# Shaping an antibody against a cupin domain

A single lysine supplies the only positively charged side chain in a patch of strands and loops on our target, the (S)-ureidoglycine aminohydrolase cupin domain-containing protein. The binder is an antibody Fv with a heavy chain (HC) and a light chain (LC).

Target sequence: MGWGCPPSKFPWTYSSKETCYLLEGKVKVYPDGSNDFVEIGAGDLVEFPKGMSCTWEVSVAVDKHYKFE

Starting design: VH: EVQLVQSGAEVKKPGESLKISCKGSGYSFTNVTIGWVRQMPGKGLEWMGDIFTFDLDTYYSEKFKVQVTISADKSISTAYLQWSSLKASDTAMYYCARWLYGFGELEAYWGQGTLVTVSS VL: DIVMTQTPLSLSVTPGQPASISCRSSQSLHISTGNSFLHWYLQKPGQSPQLLIYEASKRYEGVPDRFSGSGSGTDFTLKISRVEAEDVGVYYCMQQYQLPFTFGQGTKVEIK

Backbone model:
């Protein structure tokens, strides 16, 4: 499946495990309760566990494919 | 109905402070982006910066980063643009706008503008 | 910063005739799964800007179908199939592909 958004900042919670392949974009993902982040860029493949809550900070417009479990 | 209503026109002198407002209605203020746009007399539009109402974090255009402060008060659904010390070059029309895109729709609602005139 | 360049900067149109405005970005705004993050606004005299076209080609709700957008990558076009008196104003393209967001210089459309 495909999804995209412009630069923005928003909270998100994964209701299912998600495997995400980022085609374009630059994103910092901050898990809730943490000051740390994972930076995701074009060509990265990332897995988000079910139930994870986080904040997405998009600095370059995102274009991704994703799959749930 | 979504509306952004800005505070009225201001006539100020150099060195004075100013805070102008942008009050939203007809939508939830809790997870939106409010941007400020400057239009100098006879000129085009310039993006100044955004505030994310969810956590009140701000991004500024480098040009405006030290010249203005963008803030918001969620309890009254209001965003602000303020100067600690106005200059004559701050004379312009200032618009607030709501951009809501990250949820599959682009919405662009604009306030009516606030004319700020700074002169001796 | 992404520089947005509009042409022409001024356009004088007989009512009922078509108009075309070009916008070029200094780098690509395209994403592979969607349209480019390129938007068109109209600022009518004495009014705030209003959204016409988003993501290069999508008409915003309530915008007449005589307005259409096209283009991808770095080259974008706004077309008005039949200009009406109410279409007078300044047209801006804007990119939301990356920060800082930037506008074109504007194209003033007048009736002659």
């Amino acid at each position: 499946m495909g999804w995209g958004c412009p630069p923005s900042k928003f909270p998100w919670t994964y209701s299912s495990k998600e495997t995400c392949y980022l085609l374009e974009g630059k994103v910092k993902v901050y898990p809730d309760g943490s000051n740390d982040f994972v930076e995701i860029g074009a060509g990265d493949l990332v897995e988000f566990p079910k139930g994870m809550s986080c904040t997405w900070e998009v600095s370059v417009a995102v274009d991704k494919h994703y799959k749930f479990e | 109905e979504v509306q952004l209503v800005q505070s009225g026109a201001e006539v100020k002198k150099p060195g004075e402070s100013l805070k102008i407002s942008c009050k939203g209605s007809g939508y939830s203020f809790t997870n939106v982006t409010i941007g400020w746009v400057r239009q100098m007399p006879g000129k085009g539009l310039e993006w100044m910066g955004d505030i994310f109402t969810f956590d009140l974090d701000t991004y500024y255009s480098e040009k405006f980063k030290v010249q203005v402060t963008i803030s918001a008060d969620k309890s009254i659904s209001t965003a602000y643009l303020q100067w600690s010390s106005l200059k004559a070059s701050d004379t312009a029309m200032y618009y607030c706008a709501r951009w809501l895109y990250g949820f599959g729709e682009l919405e662009a609602y604009w306030g009516q503008g606030t004319l700020v005139t700074v002169s001796s | 910063d992404i520089v947005m360049t509009q042409t022409p900067l001024s356009l004088s149109v007989t009512p009922g005739q078509p108009a075309s405005i070009s916008c070029r970005s200094s780098q690509s705004l395209h994403i592979s799964t969607g349209n480019s993050f390129l938007h068109w606004y109209l600022q009518k005299p004495g009014q705030s800007p209003q959204l016409l076209i988003y993501e290069a080609s999508k008409r915003y709700e309530g915008v007449p179908d005589r307005f259409s957008g096209s283009g991808s990558g770095t080259d974008f076009t706004l077309k008005i199939s039949r200009v009406e008196a109410e279409d007078v104003g300044v047209y801006y393209c804007m990119q939301q592909y990356q920060l800082p967001f930037t506008f074109g210089q504007g194209t003033k459309v007048e009736i002659k």

All structures and binding changes here are computer predictions, not laboratory observations. Binder residues carry HC or LC, and residues without a prefix belong to the target. Numbering runs sequentially along each chain and follows no antibody scheme.

Each step mutates the template, the best design so far, and is compared with it. The first template is the starting design, which the model cannot place reliably on the target.

## Step 1: HC L106W

What does tryptophan do in place of HC Leu106, in CDR-H3?

Result: The design ranks about the same, so the template stays. Tryptophan offers a broader surface than leucine, but neither version docks convincingly enough for its contacts to be read.

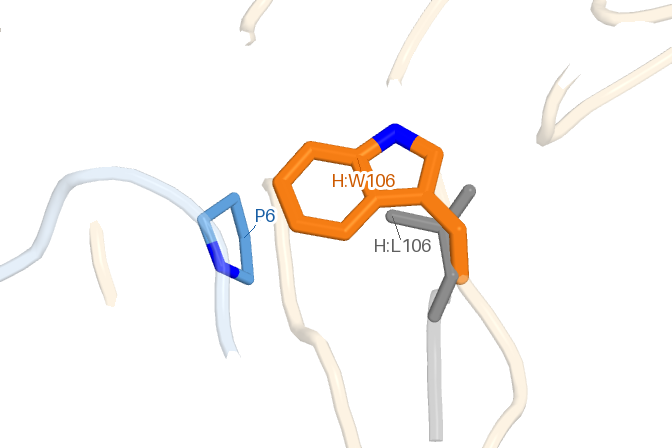
HC L106W beside target Pro6, with the old side chain in gray, the new one in orange and the target in blue. Each close-up shows one of several predicted models, with close polar atoms joined by dashes; the text follows the consensus of the predictions, so the two can differ.

## Step 2: HC L106W and LC I31L

What if the same tryptophan comes with leucine in place of LC Ile31, in CDR-L1?

Result: Predicted binding is essentially unchanged, and neither mutation is kept. The antibody's position remains too uncertain to interpret.

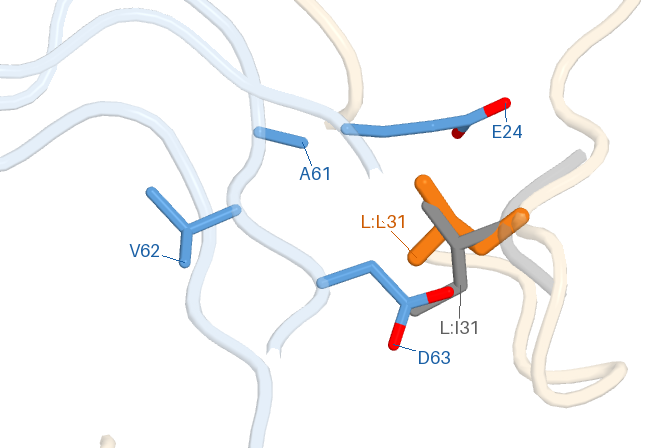
LC I31L with target Glu24, Ala61, Val62 and Asp63.

## Step 3: HC F52Y

How does adding a hydroxyl to HC Phe52, in CDR-H2, affect the design?

Result: It becomes a better predicted binder and the new template. A credible binding arrangement now emerges, with HC Tyr52 resting against Ser8 and Lys9. A ring with a polar tip plausibly suits these polar neighbours, although no hydrogen bond from the hydroxyl is evident.

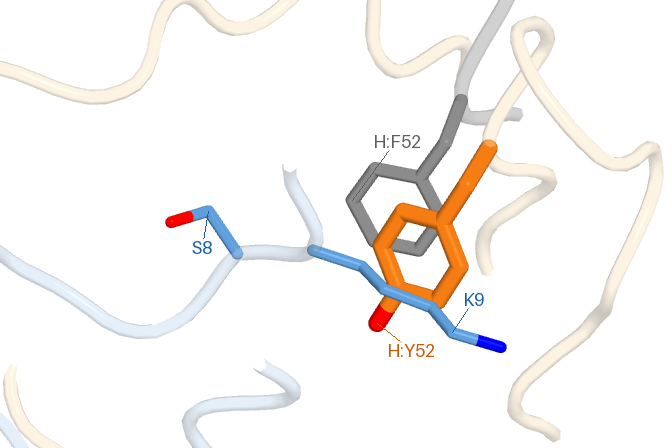
HC F52Y with target Ser8 and Lys9.

## Step 4: LC Y97H

What happens when histidine replaces LC Tyr97, in CDR-L3?

Result: The mutation is predicted to strengthen binding and is carried forward. Tyrosine touches Val60 and Ala61, while histidine keeps only Ala61, including the hydrogen bond between their backbones. Elsewhere, HC Tyr101 gains contact with Pro6. The smaller ring may let the loops settle more closely.

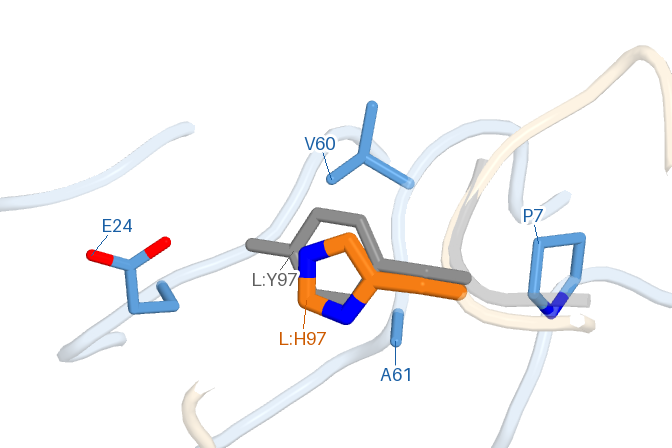
LC Y97H with target Pro7, Glu24, Val60 and Ala61.

## Step 5: LC I31L

How does leucine at LC position 31 fare on this template?

Result: The variant ranks lower and is dropped. Isoleucine lies against Asp63, whereas leucine meets Glu24. Packing also disappears between HC Asp57 and Lys9, LC Thr33 and Gly2, and LC His97 and Ala61. Since the two side chains are isomers, shape is the likely cause.

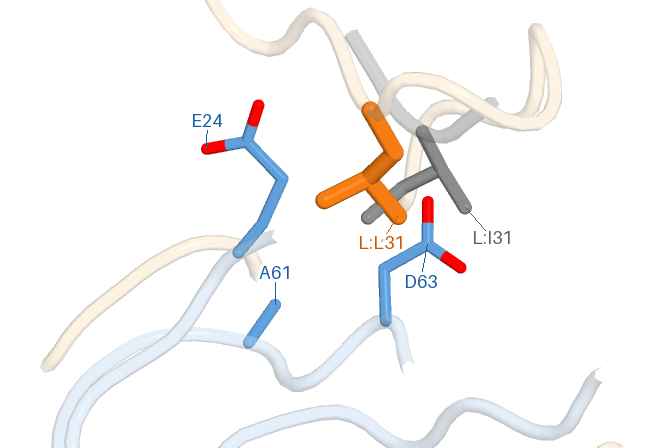
LC I31L with target Glu24, Ala61 and Asp63.

## Step 6: LC I31S

What about a small, polar serine in place of LC Ile31?

Result: This is a poorer predicted binder, so isoleucine stays. Serine only grazes Asp63, HC Phe54 loses contact with Lys9 and Phe10, and LC Thr33 leaves Gly2. Together with the leucine result, this suggests that both bulk and branching matter here.

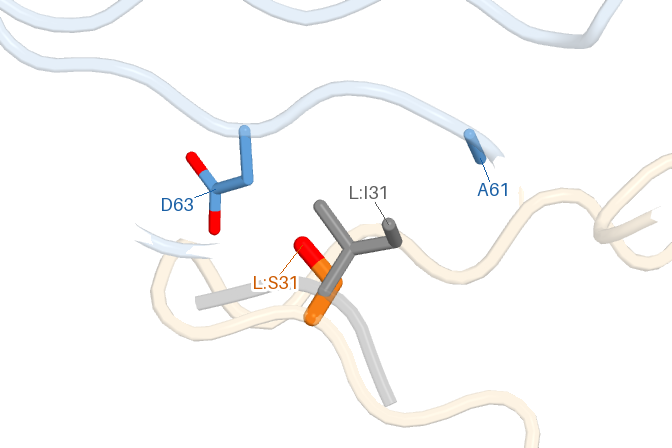
LC I31S with target Ala61 and Asp63.

## Step 7: HC Y52S and LC Q96Y

What follows from trading HC Tyr52 for serine and LC Gln96, in CDR-L3, for tyrosine?

Result: The pair scores below the template and is set aside. LC Tyr96 sits against Pro6, which glutamine only brushes. However, HC Ser52 loses Ser8 and scarcely reaches Lys9, and LC Ile31 parts from Asp63. Losing the HC ring may outweigh the new contact, but the two effects cannot be separated.

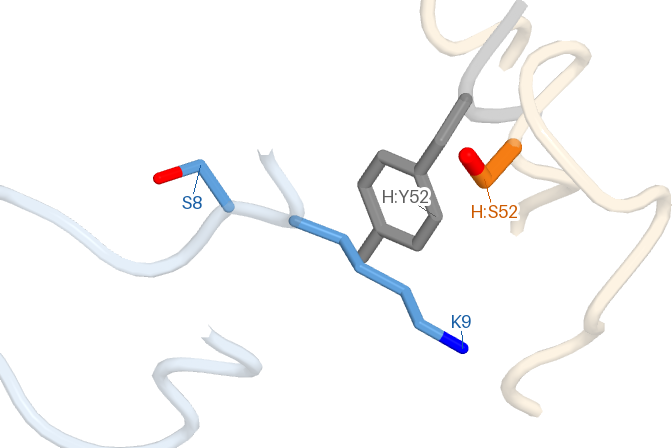
HC Y52S with target Ser8 and Lys9.

## Step 8: LC H97I and LC F101L

How does the design respond when two CDR-L3 rings, LC His97 and LC Phe101, become isoleucine and leucine?

Result: It is expected to be a far weaker binder, and both rings stay. LC Ile97 preserves the packing and backbone bond with Ala61, but LC Leu101 loses phenylalanine's contact with Pro7. Although LC Gln96 gains Pro6, HC Phe54 and HC Asp57 stop packing against Lys9, and LC Thr33 loses Gly2. Aromatic faces often pair well with proline, so the Pro7 loss may matter, though either mutation could be responsible.

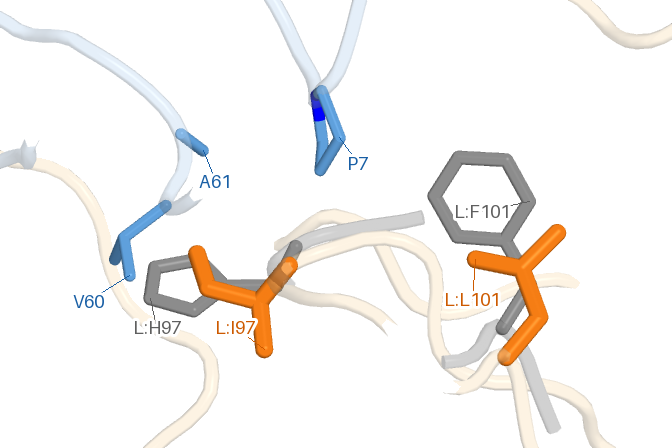
LC H97I and LC F101L with target Pro7, Val60 and Ala61.

## Step 9: LC H97V

What does valine alone do in place of LC His97?

Result: The design ranks far lower and is discarded. The backbone bond to Ala61 survives, but the packing against it goes. HC Phe54 also loses Lys9 and Phe10, and LC Thr33 loses Gly2. Across the four residues tried here, a flat ring seems to fit better than a side chain that branches next to the backbone.

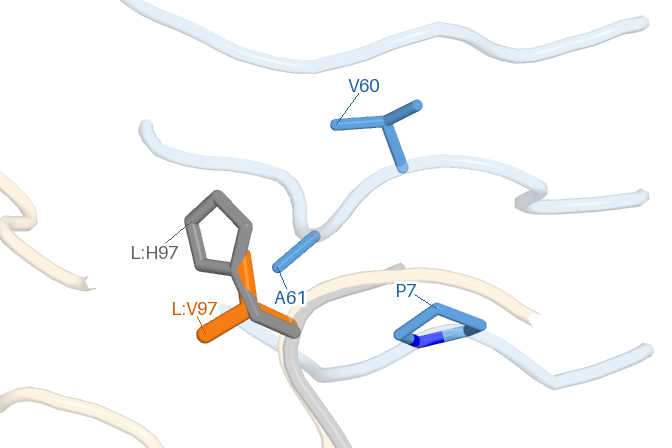
LC H97V with target Pro7, Val60 and Ala61.

## Step 10: HC D55S and LC F37I

What is the effect of serine for HC Asp55, in CDR-H2, together with isoleucine for LC Phe37, in CDR-L1?

Result: The combination is predicted to weaken binding greatly and is not kept. In the template, HC Asp55 forms a salt bridge with Lys9, and LC Phe37 covers Cys5, Pro6 and Ala61. With both replaced, the model no longer finds a dependable placement. The lost charge, the lost ring or both could account for this.

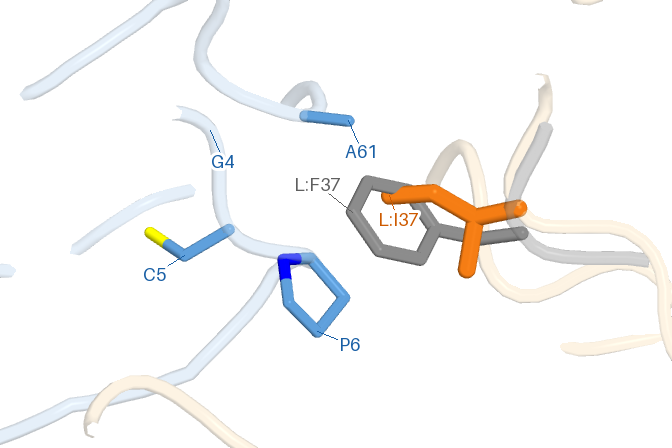
LC F37I with target Gly4, Cys5, Pro6 and Ala61.

## Step 11: HC Y52I

How does isoleucine compare with HC Tyr52?

Result: It gives a poorer predicted binder, so tyrosine remains. Isoleucine keeps Lys9 but misses Ser8, and packing is lost between HC Asp57 and Lys9 and between LC Leu99 and Ser59. A new hydrogen bond from HC Tyr59 to target Glu57 and a contact from HC Phe103 to Phe10 apparently do not compensate. Of the four residues tried here, only tyrosine combines a ring with a hydroxyl, which may explain its lead.

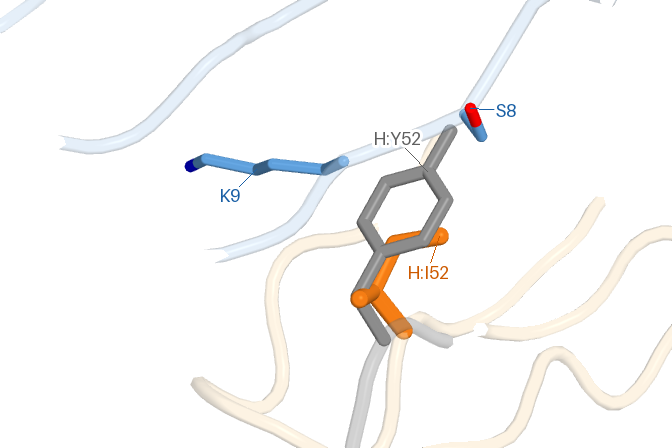
HC Y52I with target Ser8 and Lys9.

## Step 12: LC F37G and LC L99Y

What if LC Phe37 becomes glycine while LC Leu99, in CDR-L3, becomes tyrosine?

Result: This design scores far below the template, which stands. LC Tyr99 reproduces leucine's contacts with Pro7 and Ser59, including the backbone bond to Ser59. LC Gly37 makes no lasting contact, and LC Thr33 loses its packing and backbone hydrogen bond with Asp63. The missing phenylalanine is the likelier cause, though it is never changed alone.

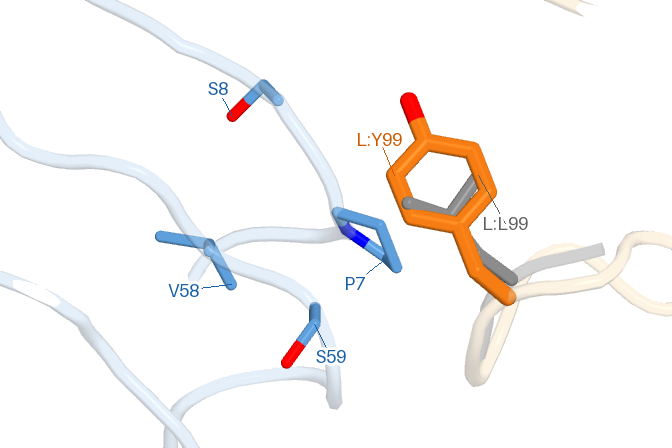
LC L99Y with target Pro7, Ser8, Val58 and Ser59.

## Step 13: HC L106W

What does tryptophan at HC position 106 do on the present template?

Result: The design ranks higher and becomes the template. Leucine has no consistent target contact, whereas tryptophan reaches Pro6. The gain comes despite lost packing between HC Asp57 and Lys9 and between LC Ile31 and Asp63. The same mutation is neutral in step 1, so the large ring probably helps only once the rest of the interface is settled.

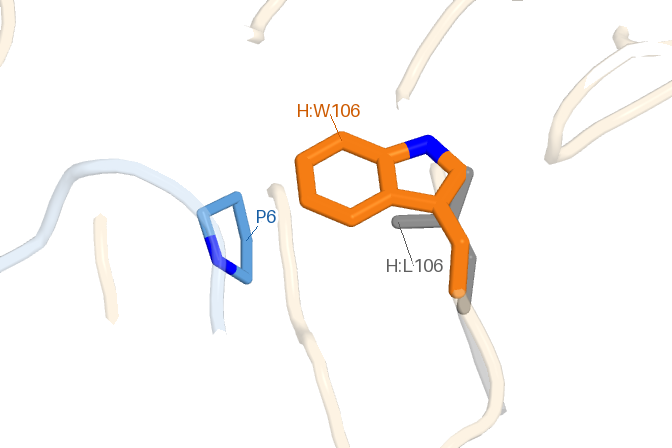
HC L106W with target Pro6.

## Step 14: HC G102E and LC T33S

What comes of glutamate for HC Gly102, in CDR-H3, plus serine for LC Thr33, in CDR-L1?

Result: The variant is expected to be a stronger binder, and both mutations join the template. Serine keeps threonine's two hydrogen bonds with Asp63, one involving backbone, but gives up the packing. Neither residue at HC position 102 steadily touches the target. The contacts do not explain the gain, and neither mutation can be credited alone.

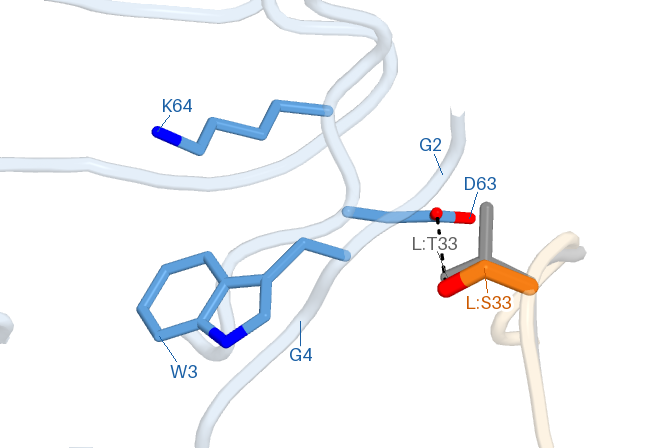
LC T33S with target Gly2, Trp3, Gly4, Asp63 and Lys64.

## Step 15: LC S32H

How does histidine fare in place of LC Ser32, in CDR-L1?

Result: It ranks about level with the template, so serine stays. Histidine retains the backbone hydrogen bond to Asp63, loses serine's second bond to it and gains contact with Leu23. The loss and gain may roughly cancel.

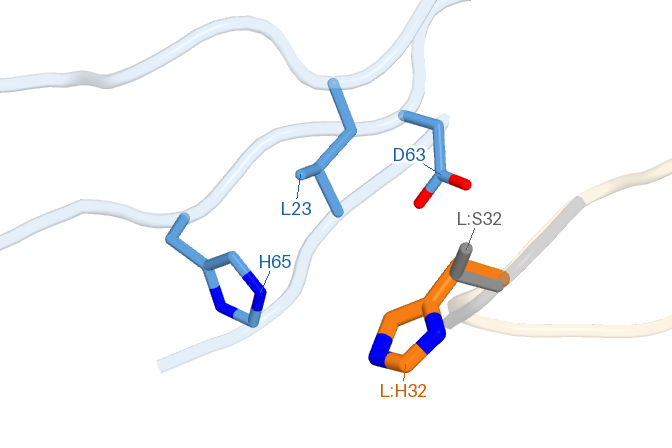
LC S32H with target Leu23, Asp63 and His65.

## The final design

The best design is the template from step 14, carrying HC F52Y, G102E and L106W with LC T33S and Y97H. It is a far better predicted binder than the start, and its interface is modelled with moderate confidence.

Final sequence: VH: EVQLVQSGAEVKKPGESLKISCKGSGYSFTNVTIGWVRQMPGKGLEWMGDIYTFDLDTYYSEKFKVQVTISADKSISTAYLQWSSLKASDTAMYYCARWLYEFGEWEAYWGQGTLVTVSS VL: DIVMTQTPLSLSVTPGQPASISCRSSQSLHISSGNSFLHWYLQKPGQSPQLLIYEASKRYEGVPDRFSGSGSGTDFTLKISRVEAEDVGVYYCMQQHQLPFTFGQGTKVEIK

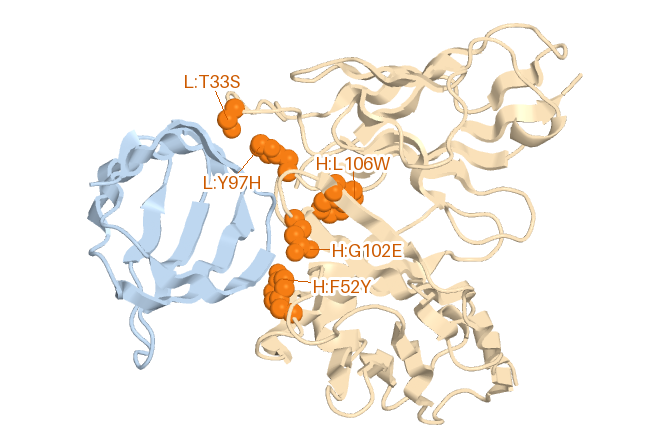
The final complex, with the target in pale blue, the binder in pale orange and side chains that differ from the start as orange spheres.

## What this target wants from a binder

Around Lys9, the predictions favor aromatic rings and negative charge. HC Tyr52 spans Ser8 and Lys9, while HC Phe54 covers Phe10, Pro11 and Thr55. HC Asp55 and HC Asp57 both form salt bridges with the lysine, although the latter lies near the like charge of target Glu57.

Over Cys5, Pro6 and Pro7, the favored design places more rings: HC Tyr101, HC Trp106, LC Phe37 and LC Phe101. Of these, only the tryptophan is tested by a single mutation.

From Ser59 to Ala61, the modelled interface uses backbone hydrogen bonds from LC Leu99 and LC His97, with LC Gln98 against Val60. At Asp63, it uses the small hydroxyl side chains of LC Ser32 and LC Ser33, with LC Ile31 alongside.

The predictions argue against leucine or serine at LC 31, valine at LC 97 and isoleucine at HC 52. On the less direct evidence of paired mutations, they also discourage isoleucine at LC 97, serine at HC 52, and removing the charge of HC Asp55 or the rings of LC Phe37 and LC Phe101.